# Mutations in a minibinder designed against tropomyosin

The target was tropomyosin from Mortierellaceae.

Target sequence: MDKFKEKMALVRGELDAKLAKAEAAEMEVKRLTDENTAREDEITSLRAKVQYTEDKIVECEGRIEDAKSGLDAGESAKVTGEGLSRKISLLEVELEQVERNLTEANEKLREMDTKADLFERKSQQLEAENSSSESKVDELVIQYNTAKADLEATYMGIQDL

Starting binder: SSSGIKEDIEETKQEVQELYRTQVSKAERNVDVALDEMRRLKNSGSPDSEKLLKAQQNTAIAIENAIDIFLLLKKLIEDFIEEVKKQ

Computed backbone of the complex, before any changes:
Amino acid sequence: MDKFKEKMALVRGELDAKLAKAEAAEMEVKRLTDENTAREDEITSLRAKVQYTEDKIVECEGRIEDAKSGLDAGESAKVTGEGLSRKISLLEVELEQVERNLTEANEKLREMDTKADLFERKSQQLEAENSSSESKVDELVIQYNTAKADLEATYMGIQDL
Amino acid sequence: SSSGIKEDIEETKQEVQELYRTQVSKAERNVDVALDEMRRLKNSGSPDSEKLLKAQQNTAIAIENAIDIFLLLKKLIEDFIEEVKKQ
């Protein structure tokens, strides 16, 4: 009995360690879930920003075309004086800013395209890994139920002692 | 003494039964929690594949640990039964 009691103390320690490992894994999934939610929110925000920037580019291109038409009209009326020259200078400054905004928006679009391609490849890999992992879990559930039934049968042997 | 040995066996039996009850209950709870989280992520309308994969891996860990716990307990109970028979 004393040797068995020593073995039982060792087994109890080993069982506690295995349970602690499972509990640590549960906490890690919760942490990763929180991080992934934050990443998903960022992706949604970036996609909305890209859409807004694309819409703004179309708007800016339209404004540039309208300004060019206005500049042509203003040139034909240059006899009216310095007021039109000042307006042309202001429009040229605005045009430069719109062109800088367009360049920046195009850079962001290229960055988003690169991220989308990487995400698509990662998604395909993860889908394959998920399918394999699901099969493994299904097999483990069968082994779990078998091991549980074997343990219960063995435990019933104690009842008659 | 025969009476002292019989009392020691009964006390040890109670300890083995308590260990079985607590460890099986904890192992089953960990497996159930992991399976429920995996099911929740699988059934969401647009599941994050990375979250689902991690949940599946953690479910496998929980189940593997539970199987190990059951095997350890089975061996312990078998050893206890054999030890009692030697008395």

All structures and binding effects described here were computed, and none was measured.

## V16->L/D48->Y/I77->W

This mutant was predicted to weaken binding, so the starting design remained the baseline. Binder L16 added target M8 to its contact with F4, while Y48 in the loop made no lasting contact. W77 kept target T154, Y155 and I158, but binder K13, Q17 and F80 lost interactions with I158, suggesting that the indole crowded this site.

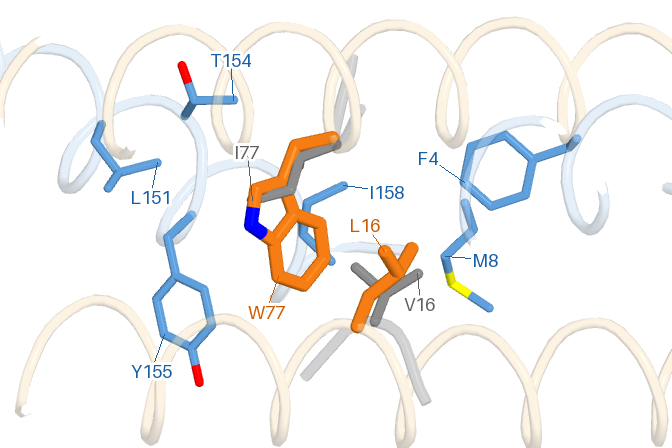
I77->W and V16->L (old side chains gray, new ones orange), with target F4, M8, T154, Y155 and I158 in blue. Here and below, any dashes link polar atoms that lie close in one sampled model; the text follows the consensus of the predictions, so the two can differ.

## I9->L/T12->V

The modelled interaction was essentially unchanged, and the baseline stayed. In binder helix 1, L9 settled against target M1, and V12 added K5 to its contacts with M1 and F4. The salt bridge to target K5 merely passed from binder D8 to E11.

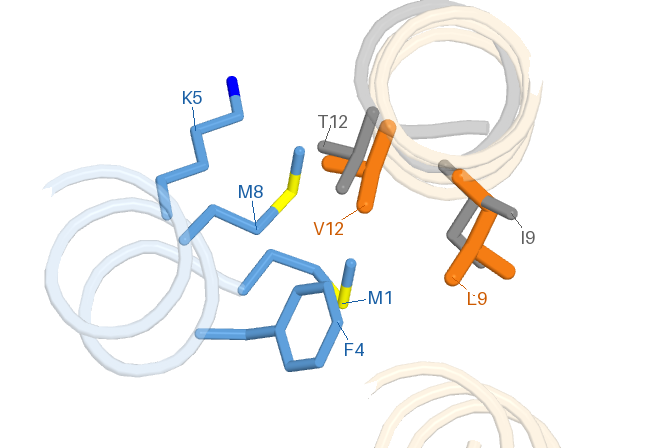
T12->V and I9->L, with target M1, F4, K5 and M8.

## I63->Y/E83->A

The calculation was indifferent to this pair, which was not retained. In binder helix 2, Y63 reached target V141 as well as L140 and Y144, whereas A83 gave up a hydrogen bond to the M1 backbone. Gains and losses may have cancelled.

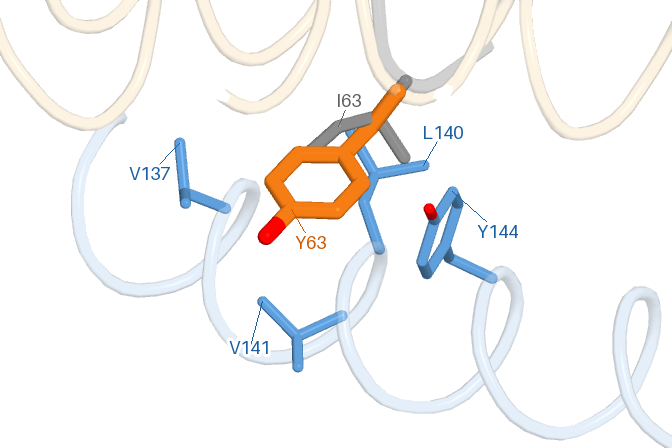
I63->Y, with target V137, L140, V141 and Y144.

## Q23->F/L72->S

Predicted binding held level, as did the baseline. Binder F23 traded a hydrogen bond to target D16 for contact along R12 and D16, keeping L15. The small S72 only grazed the target where leucine had covered E14, L15 and K18, so a large side chain there appeared dispensable.

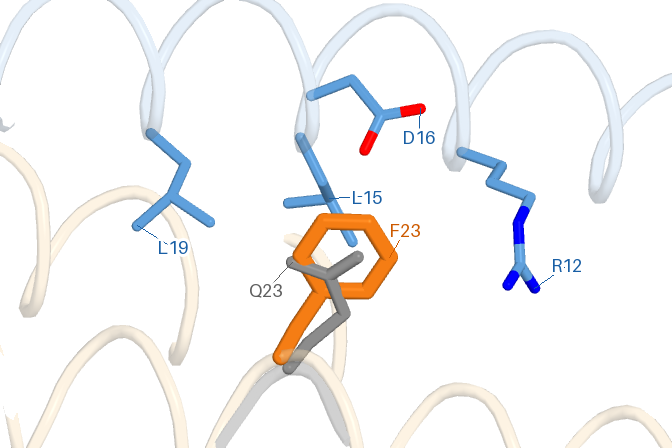
Q23->F, with target R12, L15, D16 and L19.

## D68->Y/L73->Q

This mutant had no clear computed effect and was set aside. In binder helix 2, Y68 replaced the salt bridge to target K18 with a hydrogen bond to E14, plausibly an even exchange. Q73, although polar, still touched both target L15 and L151.

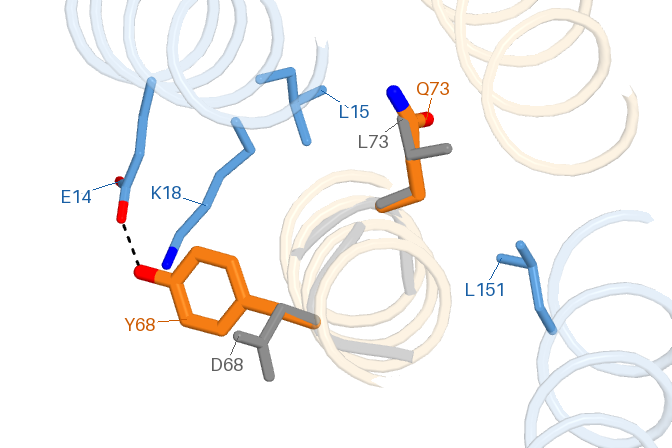
D68->Y and L73->Q, with target E14, L15, K18 and L151.

## V33->A/L35->I

The calculation favored neither version, and the baseline was kept. Both helix 1 positions were peripheral: binder residue 33 skimmed target E26 before and after, and residue 35 lost only a marginal contact with V137.

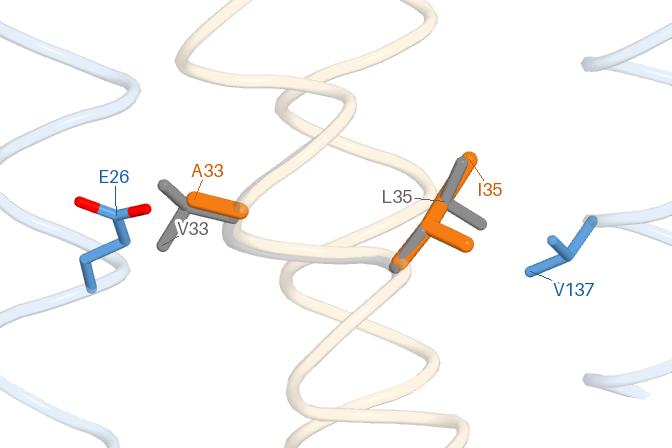
V33->A and L35->I, with target E26 and V137.

## L53->S/I77->M

The modelled interaction got weaker, and the mutant was dropped. Binder S53 kept a backbone hydrogen bond to target N130 but lost leucine's packing against E129 and N130. M77 added target L151, yet binder K13 and Q17 again lost interactions with I158, as they had with tryptophan. Either mutation could have been responsible.

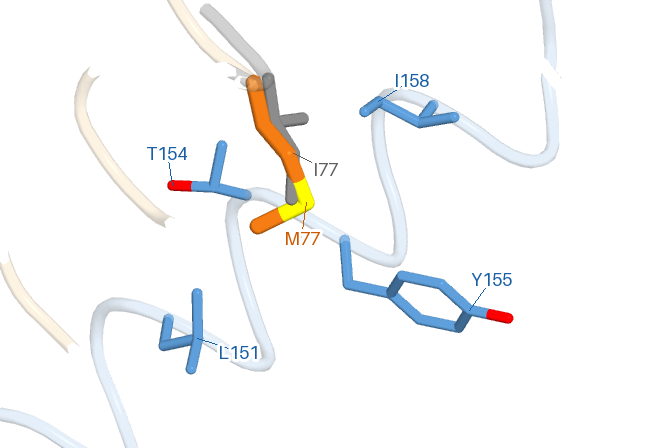
I77->M, with target L151, T154, Y155 and I158.

## E15->K/I69->V/V84->A

No appreciable change in binding was predicted, so none of these was kept. Binder residue 15 lay against target M8 with either charge, suggesting that its aliphatic portion made the contact. The shorter V69 released target K18 and L19 but held L15, and A84 still reached L161.

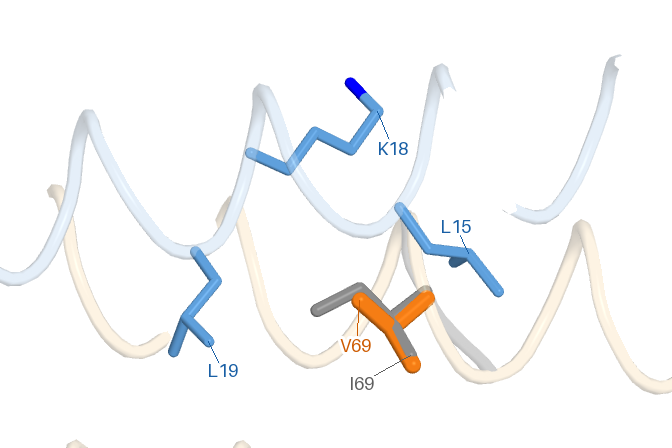
I69->V, with target L15, K18 and L19.

## E37->Y/S46->M/K54->R

This mutant was predicted to strengthen binding and became the baseline. Binder Y37, in helix 1, rested against target V29, which glutamate had hardly reached. R54, in helix 2, kept target L32 and gained a salt bridge to E35, while M46 in the loop had no persistent contact. The aromatic surface and the ion pair may both have helped, but neither was isolated.

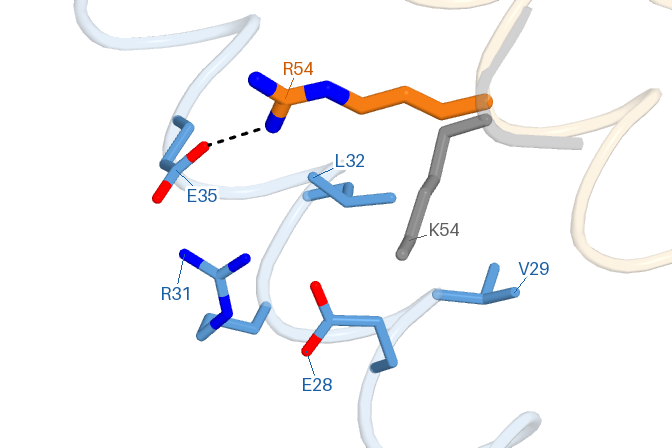
K54->R, with target E28, V29, R31, L32 and E35.

## E15->I/I63->W

The calculation favored this pair, which was carried into a new baseline. Binder I15 offered target M8 a fully nonpolar partner, and W63 added V141 to L140 and Y144. Elsewhere, binder R29 formed a salt bridge with target E26, and binder D48 no longer sat beside the like-charged target E40. Tyrosine at 63 had reached the same residues without a predicted gain, so the benefit could not be assigned to tryptophan alone.

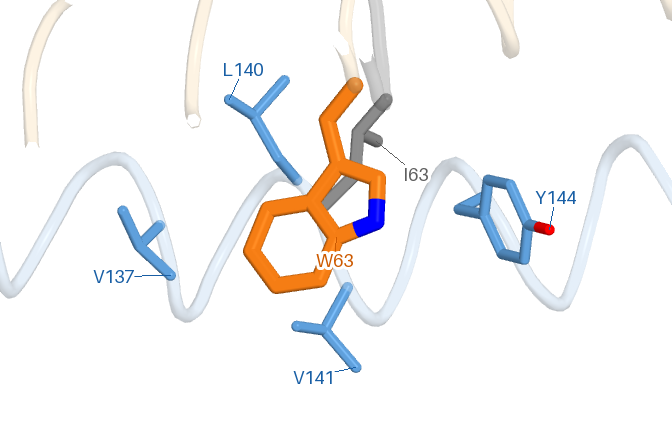
I63->W, with target V137, L140, V141 and Y144.

## L41->M/K51->R/A66->L

The modelled interaction stayed about as strong, leaving the baseline in place. Binder M41 preserved leucine's contacts with target L32, T33 and N36, and L66 added A22 to Y144. R51 paired with target E35 but also approached the positive R39, possibly offsetting the gain.

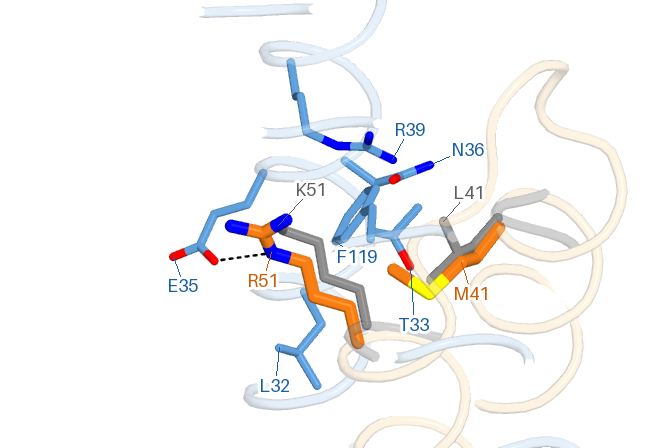
K51->R and L41->M, with target L32, T33, E35, N36 and R39.

## D8->S/S44->D

Binding was predicted to weaken sharply, and the mutant was discarded. Binder S8 reduced the salt bridge with target K5 to a hydrogen bond. In the loop, D44 lost serine's hydrogen bonds to target N36 and E40, and nearby binder Y37, L41 and M46 also shed contacts. Repulsion between the new carboxylate and target E40 was a plausible cause.

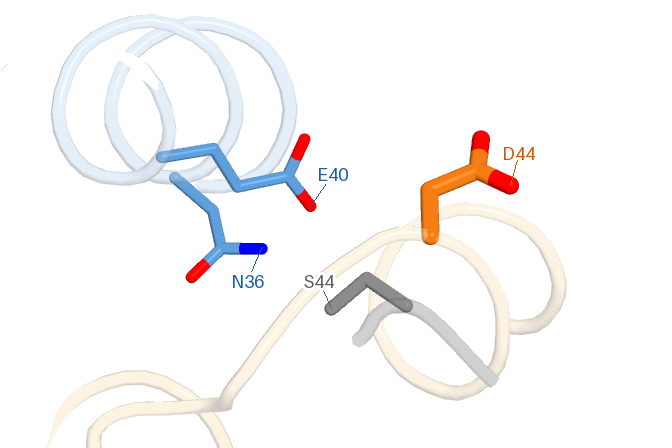
S44->D, with target N36 and E40.

## L41->V/L76->R/F80->V

The calculation strongly disfavored this mutant, and the baseline stood. Binder V41 no longer reached target L32, T33 or N36. In helix 2, R76 abandoned the nonpolar patch of target F4, M8 and V11, and V80 kept little of phenylalanine's contact with M1, F4, I158 and L161. The combined loss of hydrophobic packing probably explained the result.

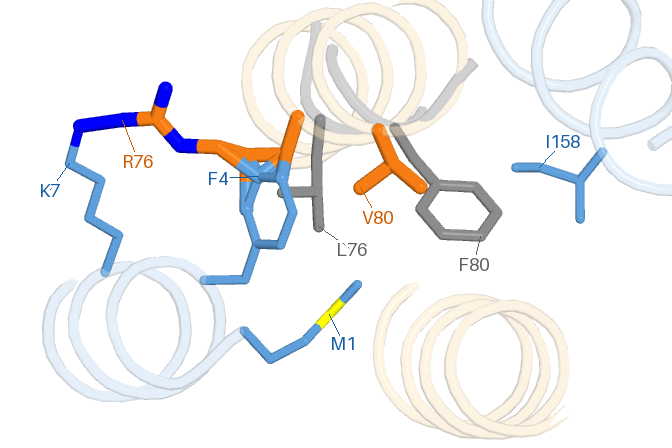
F80->V and L76->R, with target M1, F4, K7 and I158 and the old binder superimposed on the new pose.

## L41->I/R54->E/L72->I

The modelled interaction became much weaker, so these mutations were rejected. Binder I41 only brushed target N36; like valine, its branching near the backbone seemed unsuited to the site. E54 kept target L32 but lost the baseline's salt bridge to E28, presenting an acid to a stretch that included E28 and E35. I72 retained target E14 and L15 and added K18, making it a less likely cause.

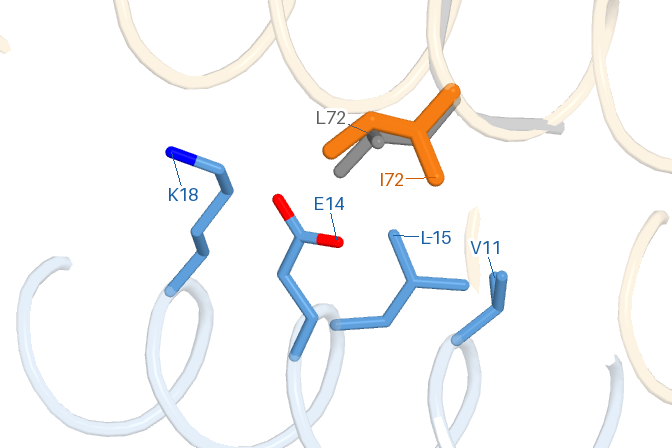
L72->I, with target V11, E14, L15 and K18.

## V16->I/V24->I/K75->W

This mutant was neutral in the calculation and was not adopted. Binder I16 added target M8, I24 met L151, and W75 lay against K7 and V11, removing a lysine near the positive K7. These seemingly helpful contacts did not explain the lack of gain.

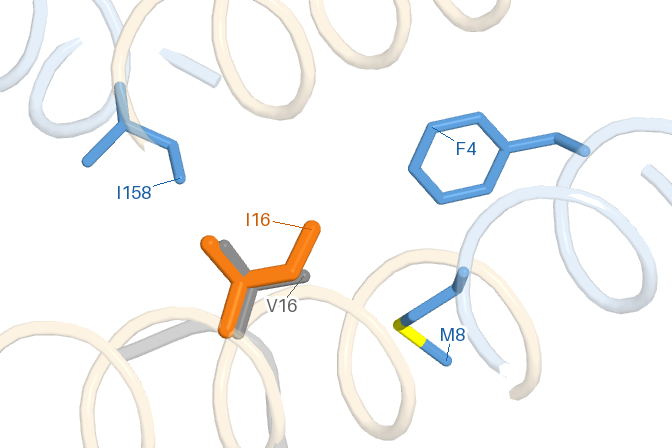
V16->I, with target F4, M8 and I158.

## L72->W/L73->D

A large loss of binding was predicted, and the baseline was retained. Binder W72 kept target E14 and L15 and added K18. D73 lost target L15 and put a charge against the nonpolar L151. Since glutamine had kept both leucines with no predicted penalty, aspartate's charge or short reach was suspect, although crowding by W72 remained possible.

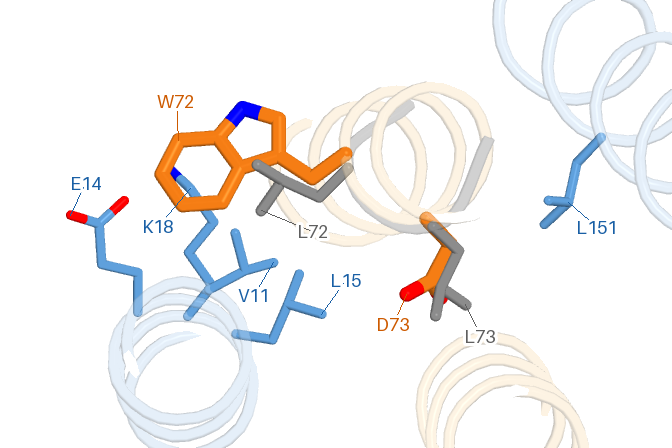
L72->W and L73->D, with target V11, E14, L15, K18 and L151.

## M46->Y/N58->D/L73->M

This combination was heavily disfavored by the calculation and went no further. In the baseline, binder M46 had come to lie against target E40 and I43, with backbone hydrogen bonds to R39 and E40; Y46 kept only I43. D58 lost target A25 and E28, perhaps through repulsion by the latter. M73, like aspartate, lost target L15. The individual contributions were unresolved.

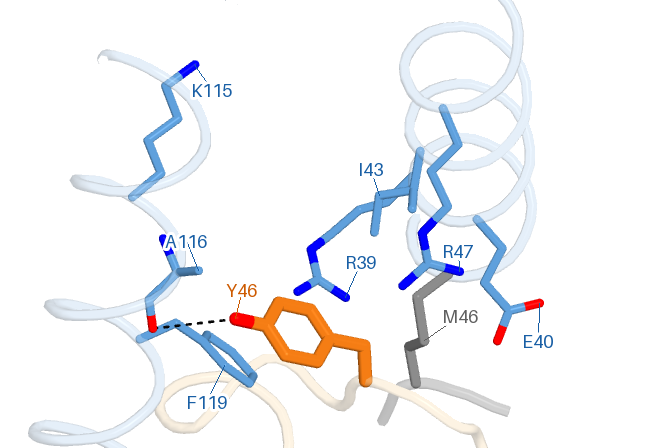
M46->Y, with target R39, E40, I43, R47 and F119.

## L53->Q/T59->W

The mutant was predicted to weaken binding and was not kept. In binder helix 2, W59 gained target V137, but Q53 only grazed L126, where leucine had covered L126, E129 and N130. Together with the serine mutant, this suggested a preference for a nonpolar residue at 53, although neither substitution was made alone.

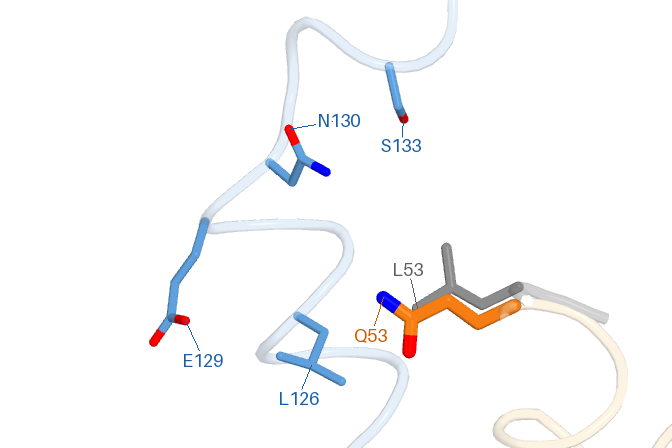
L53->Q, with target L126, E129, N130 and S133.

## Final design and target preferences

The best design carried E15->I/E37->Y/S46->M/K54->R/I63->W. Its predicted binding was much stronger than that of the starting design, and its interface was modelled with confidence.

Final binder: SSSGIKEDIEETKQIVQELYRTQVSKAERNVDVALDYMRRLKNSGMPDSEKLLRAQQNTAIAWENAIDIFLLLKKLIEDFIEEVKKQ

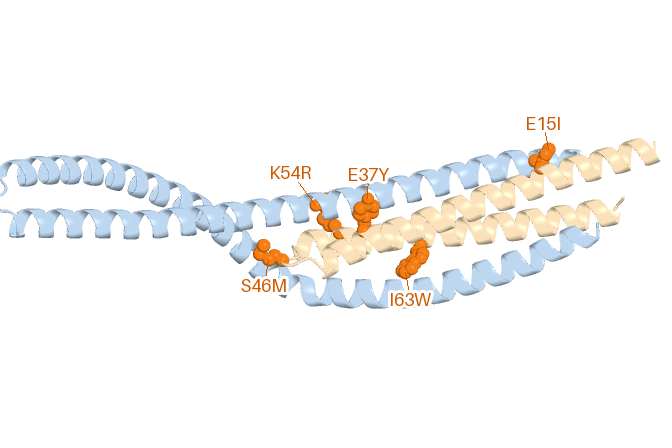
The final complex, with the target pale blue, the binder pale orange and side chains differing from the start as orange spheres.

The predictions favored continuous nonpolar coverage of the target's helices. Binder L76 and F80 covered the patch around target F4, I77 fitted against T154, Y155 and I158, and L73 bridged L15 and L151. Further along, the calculation favored leucine or methionine at binder 41 against target L32, and leucine at 53 against L126, E129 and N130. The gains came with aromatics at binder 37 and 63, facing target V29 and L140, V141 and Y144, alongside I15, M46 and an arginine at 54 within reach of the acidic target E28 or E35. Binder D8 and S44 supplied polar links to target K5 and to N36 and E40.

Disfavored mutants placed acids at binder 44, 54 or 58 near target glutamates, charges at 73 or 76, polar residues at 53, valine or isoleucine at 41, valine at 80, tyrosine at 46, methionine at 73, or longer side chains at 77. Because mutations were always combined, these preferences remained inferences, and additional contacts alone often brought no predicted gain.